Changing a minibinder against a bacterial CheW-like domain-containing protein

Target, a bacterial CheW-like domain-containing protein: MVEDKLVIGLNGLKLAINTAEVAGIVSVTHPTYLPHQSGFVSGVISLRGEPVTVVDVRKAFNLQTVSGARHIVVVVTDSKRTLGLDTGEAETSFLWTEELKQCVIKNDGGRFTNGTITLDAADYIIVNWHAMFDEAARLLKTEETHG

Starting minibinder: MIEIIEFDNKEEFEKYFEEEHKDPSIEKELKPFKDKDGNKYLLVIDWWEDDDGEIDSEKKILKLNN

Structure prediction before any mutation:
Amino acid sequence: MVEDKLVIGLNGLKLAINTAEVAGIVSVTHPTYLPHQSGFVSGVISLRGEPVTVVDVRKAFNLQTVSGARHIVVVVTDSKRTLGLDTGEAETSFLWTEELKQCVIKNDGGRFTNGTITLDAADYIIVNWHAMFDEAARLLKTEETHG
Amino acid sequence: MIEIIEFDNKEEFEKYFEEEHKDPSIEKELKPFKDKDGNKYLLVIDWWEDDDGEIDSEKKILKLNN
């Protein structure tokens, strides 16, 4: 069964995230906490008092970074893990289940991809944010000089 | 009292949604959801700290009618 999607438009690429997993969408007014300006992990934000690790979605998909001070962070969660997806100044829209009844879904083995939706000659990448969470966790542990 | 703004057009709903999360003037939190009848909503929460140091919020709901 195909679930409702939040769609993020990046440099002509369209990403899809289940709306049921969206905990919130936050506009970061700056400065964002960014310990790795050029790295996959963008930093940490606070959502209702809880720290949320943020990853750079453009870097995750090897896209050229678009300049801009404004960042839109899509916070995703599944009851155990929470992650911020820094989309920069992305375009946003929705694909509702009613619209997705005629779509074609292909499995694809991309590192941060859970498949591709094709609808009306457009392709949408289903984001594997769990893989992004795991990679962020791996990178943050590697950077700790352990005590 | 929560203000409800209704839309009959998906494109107008999405445009309003797009504009809301880009406004940097106030801390904003946006949450999409559906009710049991399939109506589509966006909860918008503005957060700020008042002069006494208390956290205040204001909420509104955007509703996309079928």

All structures and outcomes described here were computed, and none was measured in an experiment.

1. Three binder changes came together: glutamate 29 to glutamine, lysine 34 to glycine and lysine 40 to tyrosine. Glu29 and Lys34 had formed salt bridges with the target's Arg48 and Asp4, respectively, and Lys40 had rested on its Trp96. In this variant, the predicted hold on the target was weaker than in the starting design, which remained the incumbent. The complex could not be modelled reliably, so lost charge pairing was only a possible cause.

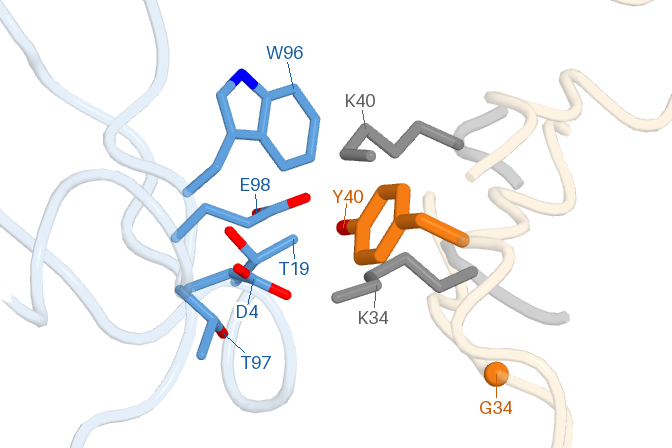
Lysine 40 to tyrosine and lysine 34 to glycine near target Asp4, Trp96 and Thr97, with old side chains gray, new ones orange and target residues blue. The close-ups each come from a single predicted structure, whose polar contacts are dashed; some don't hold up in repeat predictions, and the text doesn't count them.

2. Binder proline 24, in the first helix, was changed to glutamate. The proline had only grazed target Ser27, Thr29 and Arg70. Predicted affinity rose, and the variant became the incumbent. Glu24 lay against target Arg70 and formed a salt bridge with it, probably exploiting a positive charge that proline could not pair with.

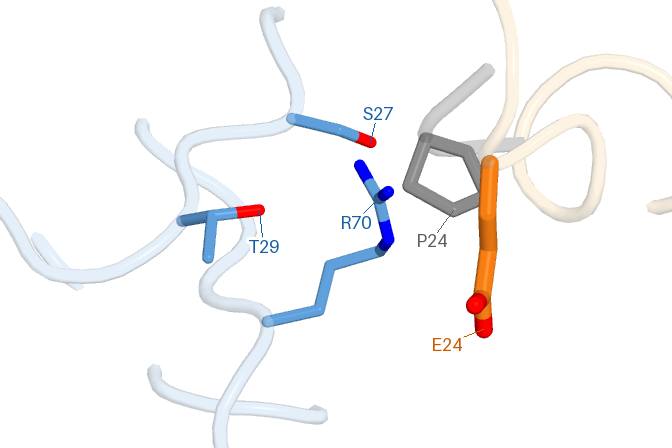
Proline 24 to glutamate, with target Ser27, Thr29 and Arg70.

3. This variant combined binder histidine 21 to valine, lysine 28 to isoleucine and lysine 40 to proline. His21 had touched target Ile25 and hydrogen-bonded to Thr92; Lys28, in the second strand, had skimmed target Ile25 through Ser27; Lys40 had leaned on target Trp96. The effect on predicted binding was an improvement, and all three changes were kept. The binder settled differently, with its Ile28 against target Ile25 and backbone hydrogen bonds joining binder Ile28 and Ile26 to target Ile25 and Ser27. Pro40 still met target Trp96, Val21 had no lasting contact, and binder Lys22 reached target Ala90 and Thr92. Strand pairing, which suits a β-branched residue like isoleucine, plausibly helped, though no change was tested alone.

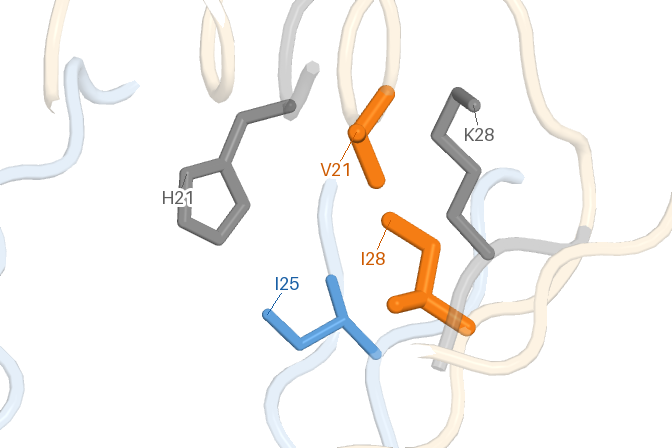
Lysine 28 to isoleucine and histidine 21 to valine beside target Ile25, with the old binder laid onto the new pose.

4. In the binder's second strand, leucine 30 went to isoleucine and lysine 34 to histidine. Leu30 had hardly reached target Val22 and Ile25, while Lys34 had paired with target Asp4 and hydrogen-bonded to Thr97. In silico this looked like an upgrade, and it became the incumbent. Ile30 sat against target Thr19 and Val22, and His34 both touched and hydrogen-bonded to target Asp4. A closer fit may have outweighed the lost salt bridge, but the two contributions could not be separated.

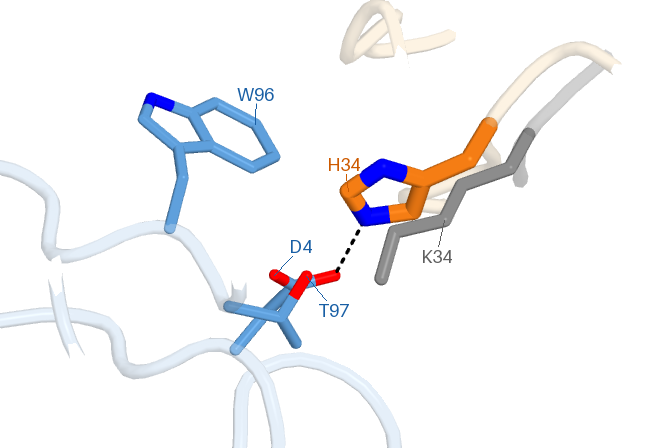
Lysine 34 to histidine, with target Asp4, Trp96 and Thr97.

5. Binder proline 32, which lay against target Thr19, was changed to glutamine. The modelled hold on the target was weaker than the incumbent's, and proline stayed. Gln32 touched target Asp4, Thr19 and Trp96 and hydrogen-bonded to Asp4, so the contacts did not explain the loss. Proline's rigidity may have mattered more.

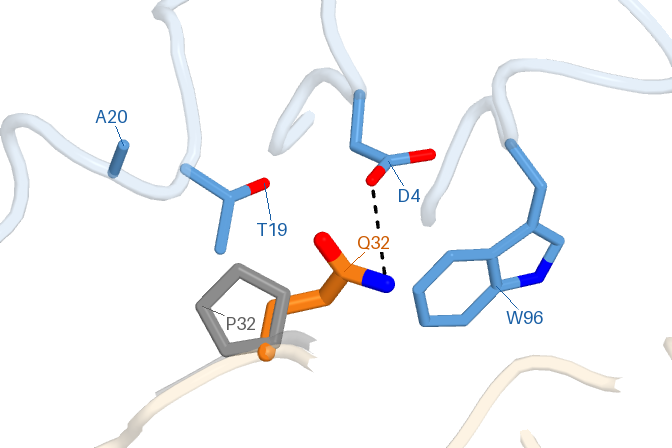
Proline 32 to glutamine, with target Asp4, Thr19, Ala20 and Trp96.

6. Binder glutamate 27 was changed to asparagine. From the second strand, it had lain along target Leu47 and formed a salt bridge with Arg48. Predicted affinity fell sharply, and the incumbent stood. Asn27 only brushed target Ile25 and Val26, and binder Ile28 lost its packing on target Ile25. The shorter, neutral side chain apparently lacked both the reach and the charge for this site.

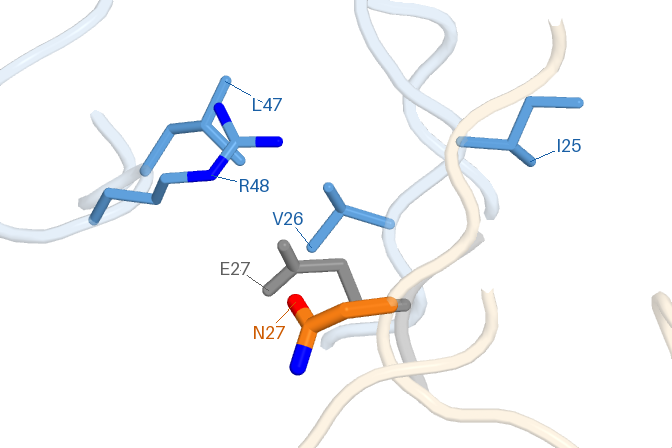
Glutamate 27 to asparagine, with target Ile25, Val26, Leu47 and Arg48.

7. Binder glutamate 14, in the first helix, was changed to aspartate. It had touched target Ser93 and hydrogen-bonded to the backbone of Phe94. Judged against the incumbent, computed binding improved, and Asp14 was carried forward. It kept both interactions, while binder Lys10, Phe17 and Ile30 gained packing on target Leu95, Ile25 and Phe94, respectively. The shorter side chain may have let the helix sit closer, offsetting the loss of the salt bridge between binder Lys10 and target Glu99.

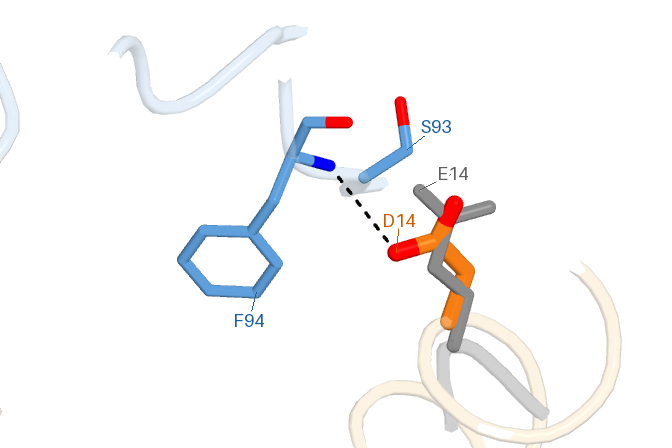
Glutamate 14 to aspartate, with target Ser93 and Phe94.

8. The next variant took binder aspartate 14 to lysine, serine 25 to arginine and asparagine 66 to phenylalanine. Asp14 had engaged target Ser93 and the Phe94 backbone; the two loop residues had been marginal, Ser25 near target Ser27 and Arg70, and Asn66 near target Glu98. The prediction was a major downgrade, and none was kept. Lys14 scarcely met target Thr92, the new loop residues added little, and binder Lys10 also lost its bond to the target's Phe94 backbone. Lysine cannot accept a hydrogen bond as aspartate does, making position 14 the likeliest, though unproven, cause.

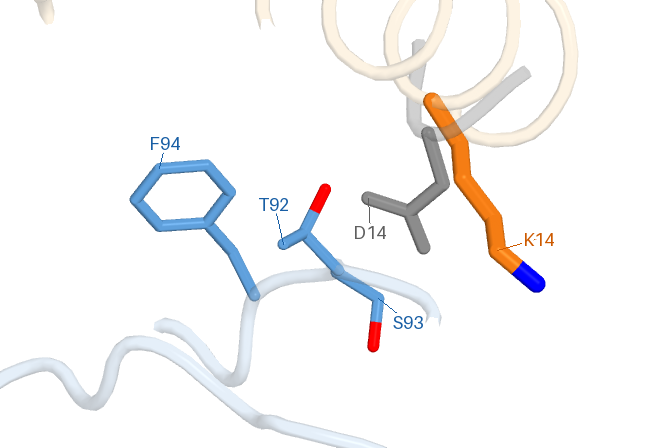
Aspartate 14 to lysine, with target Thr92, Ser93 and Phe94.

9. Binder aspartate 14, the partner of target Ser93 and Phe94, was next changed alone, to valine. The binder's predicted hold was weaker, so aspartate remained. Val14 still touched target Ser93, but the hydrogen bond disappeared, along with the packing that had arrived with Asp14. Small size alone was evidently insufficient, and the position seemed to need a hydrogen-bond acceptor.

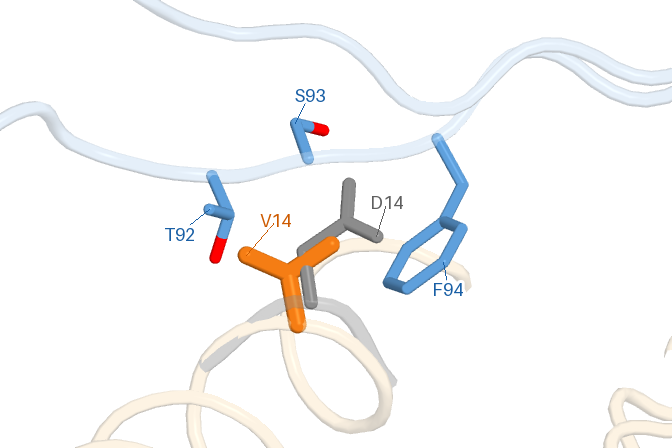
Aspartate 14 to valine, with target Thr92, Ser93 and Phe94.

10. Binder phenylalanine 17 went to isoleucine, together with glutamate 27 to methionine. Phe17 had contacted target Ile25 and Phe94, and Glu27 had engaged target Leu47 and Arg48. Expected affinity dropped far below the incumbent's, and both were discarded. The binder shifted, Ile17 retained only target Phe94, and Met27 lay on target Val26 and Leu47 without a salt bridge. Either the smaller side chain at 17 or the missing charge at 27 could have been responsible.

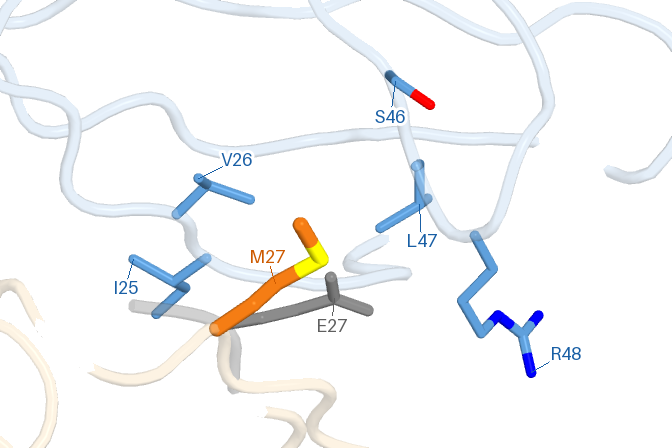
Glutamate 27 to methionine, with target Val26, Leu47 and Arg48.

11. Binder phenylalanine 17, spanning target Ile25 and Phe94 from the first helix, was changed alone to histidine. The effect on modelled binding was a large reduction, and the incumbent was retained. His17 kept target Phe94 but lost Ile25, and binder Lys22 came away from target Ile72 and Ala90. A smaller, more polar ring was probably a poor match for this hydrophobic patch.

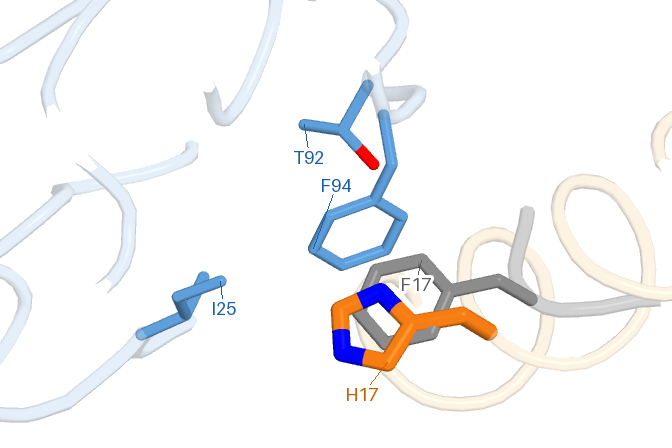
Phenylalanine 17 to histidine, with target Ile25, Thr92 and Phe94.

12. Binder glutamate 18 was changed to threonine. It had run along target Glu91 and hydrogen-bonded to both the backbone and side chain of Thr92. Computationally this looked like a downgrade, and it was not kept. Thr18 preserved the hydrogen bonds but no longer lay against target Glu91, and binder Lys22 lost target Ile72. That suggested glutamate's length counted as well as its polarity.

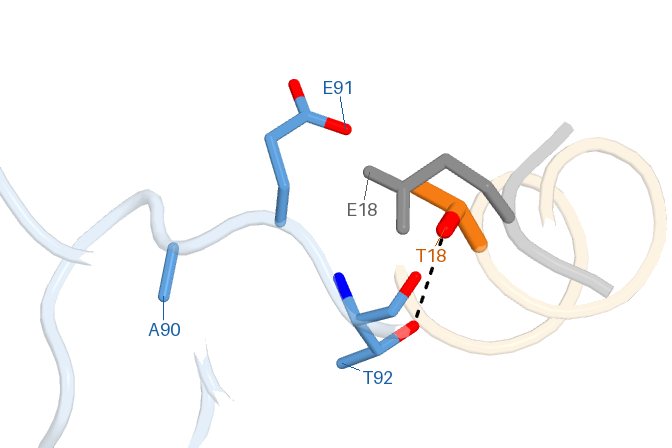
Glutamate 18 to threonine, with target Ala90, Glu91 and Thr92.

13. Binder lysine 22 went to glutamine and isoleucine 26 to threonine. Lys22 had lain across target Ile72 and Thr92, bonding to the Ala90 backbone and, through its own backbone, to the like-charged Arg70. Ile26 had paired with the backbone of target Ser27. The predicted hold weakened, leaving the incumbent in place. Thr26 kept the pairing, but Gln22 engaged only target Thr92, and binder Glu18 lost its bonds to that residue. Lysine's reach may have been worth the nearby positive charge, although the second change clouded that reading.

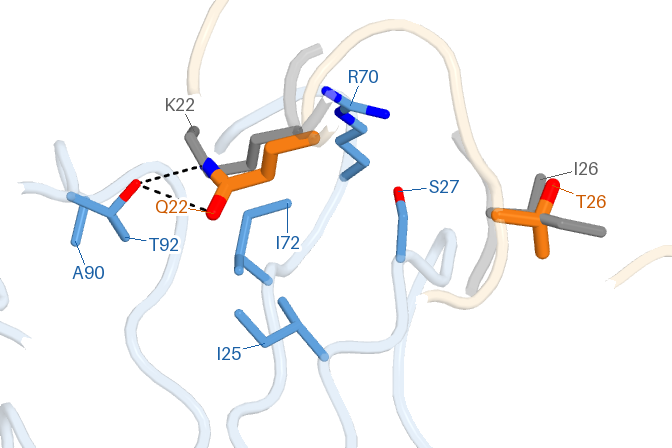
Lysine 22 to glutamine and isoleucine 26 to threonine, with target Ser27, Arg70, Ile72, Ala90 and Thr92.

14. Binder glutamate 29, salt-bridged to target Arg48, was changed to isoleucine. Predicted affinity stayed about level, and the incumbent was not replaced. Ile29 rested against the arginine instead. This salt bridge seemed replaceable by packing, perhaps because binder Glu27 already offered the arginine a negative charge.

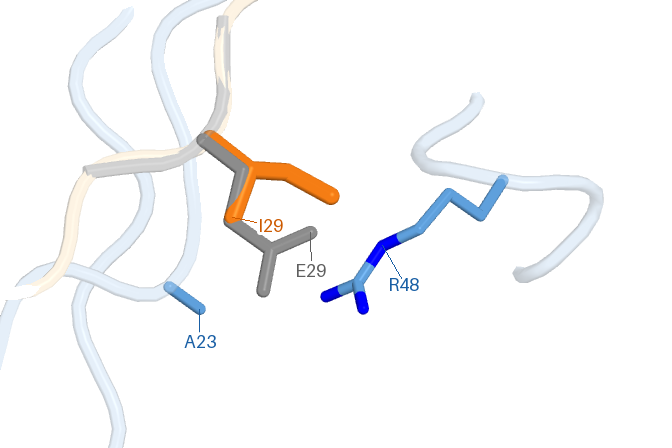
Glutamate 29 to isoleucine, with target Ala23 and Arg48.

15. Binder aspartate 23, which formed a salt bridge from the first helix to target Arg70, was changed to glutamate. The computed effect was a reduction in binding, so aspartate stayed. Glu23 lost the bridge and only grazed target Ser27, while packing by binder Lys22 and Ile28 also suffered. The extra methylene presumably put the same charge in the wrong place.

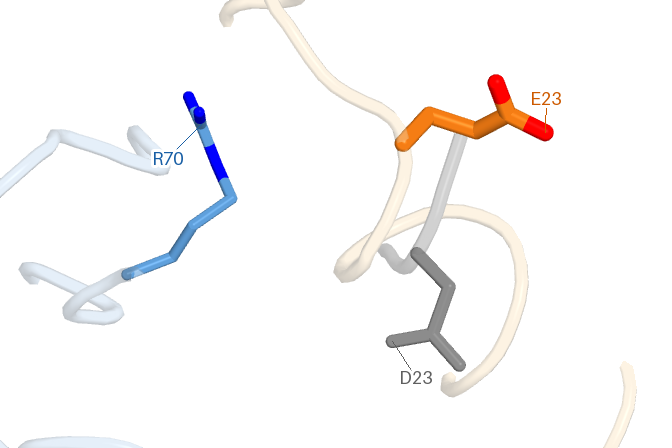
Aspartate 23 to glutamate, with target Arg70.

16. This variant joined binder lysine 10 to aspartate, aspartate 14 to isoleucine and isoleucine 30 to leucine. Lys10 and Asp14 had both bonded to the target's Phe94 backbone, with Lys10 also touching Leu95 and Glu99; Ile30 had contacted target Thr19, Val22 and Phe94. In silico it looked like a severe downgrade and was dropped. No trustworthy arrangement emerged, so there were no new contacts to read. Removing both backbone partners and placing an acid near target Glu99 were plausible causes.

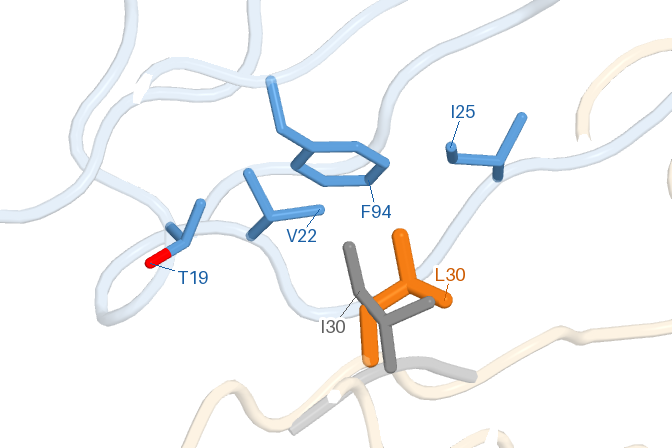
Isoleucine 30 to leucine, with target Thr19, Val22, Ile25 and Phe94.

17. In the binder's first helix, phenylalanine 13 went to isoleucine and glutamate 18 to asparagine. Phe13 had met target Phe94 and Trp96, and Glu18 had engaged target Glu91 and Thr92. The modelled hold was weaker than the incumbent's, and neither was kept. Ile13 retained only target Trp96; Asn18 touched target Thr92 and bonded to its backbone, but lost its side-chain hydroxyl and Glu91. Both smaller residues covered less of the target, and either might have accounted for the loss.

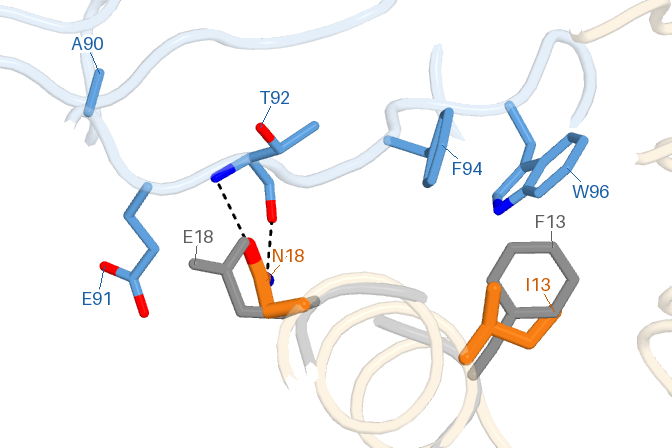
Glutamate 18 to asparagine and phenylalanine 13 to isoleucine, with target Glu91, Thr92, Phe94 and Trp96.

18. Binder lysine 10 went to glutamine and lysine 22 to threonine. Lys10 had engaged target Phe94, Leu95 and Glu99, and Lys22 had reached target Arg70, Ile72, Ala90 and Thr92. Predicted affinity fell steeply, and the incumbent stood. Gln10 kept the bond to the target's Phe94 backbone and added one to Trp96, but lost Leu95 and Glu99; Thr22 touched only target Ile72. The long lysine side chains probably supplied useful packing, though their individual shares were unresolved.

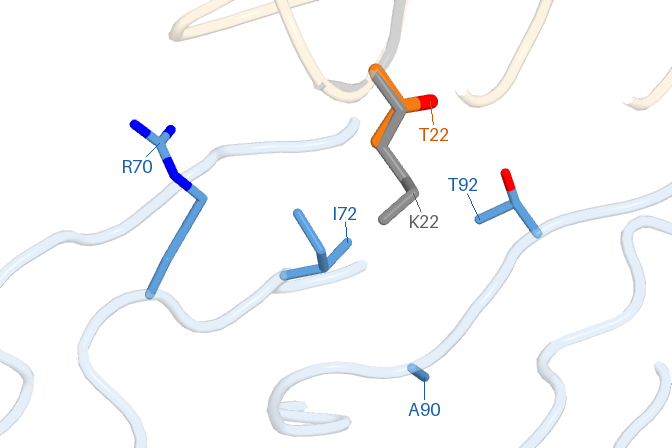
Lysine 22 to threonine, with target Arg70, Ile72, Ala90 and Thr92.

The best design was variant 7, predicted to bind far better than the start, with a confidently modelled interface. It carried Asp14, Val21, Glu24, Ile28, Ile30, His34 and Pro40 as its changes.

Final sequence: MIEIIEFDNKEEFDKYFEEEVKDESIEIEIKPFHDKDGNPYLLVIDWWEDDDGEIDSEKKILKLNN

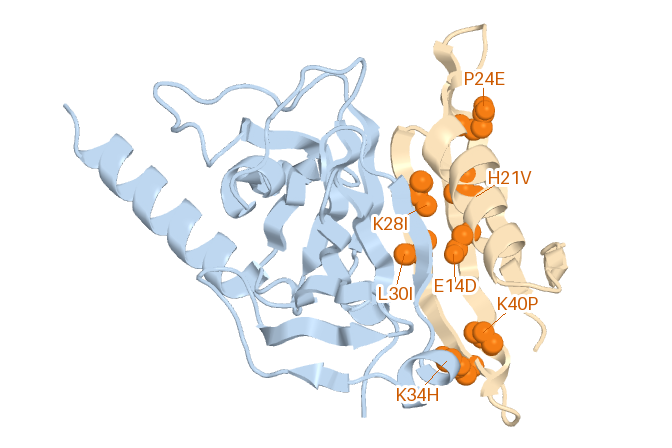
The whole final complex, with the target pale blue, the binder pale orange and the side chains that differ from the start as orange spheres.

The predictions favored a binder that covered the target's hydrophobic Ile25, Phe94 and Trp96 and satisfied the exposed backbone of its strands. On the binder's helix, that meant phenylalanine at 17 and probably 13, a short hydrogen-bond acceptor at 14 and a long glutamate at 18. Lysines at 10 and 22 also seemed preferred, although they were only changed alongside other residues. On the binder's second strand, the best design paired the backbones of Ile26 and Ile28 with target Ser27 and Ile25, and packed Ile30, Pro32 and His34 against the target, while Pro40 and Leu42 of the next strand met target Trp96.

The target's arginines favored well-placed acids on the binder: Glu27 for Arg48 and Asp23 for Arg70. Glu24 helped when introduced, although its salt bridge was not among the final contacts, and position 29 tolerated isoleucine. The predictions argued against a polar ring at 17, a residue unable to accept a hydrogen bond at 14, shorter neutral side chains at 18 or 27, a longer acid at 23 and glutamine in place of Pro32.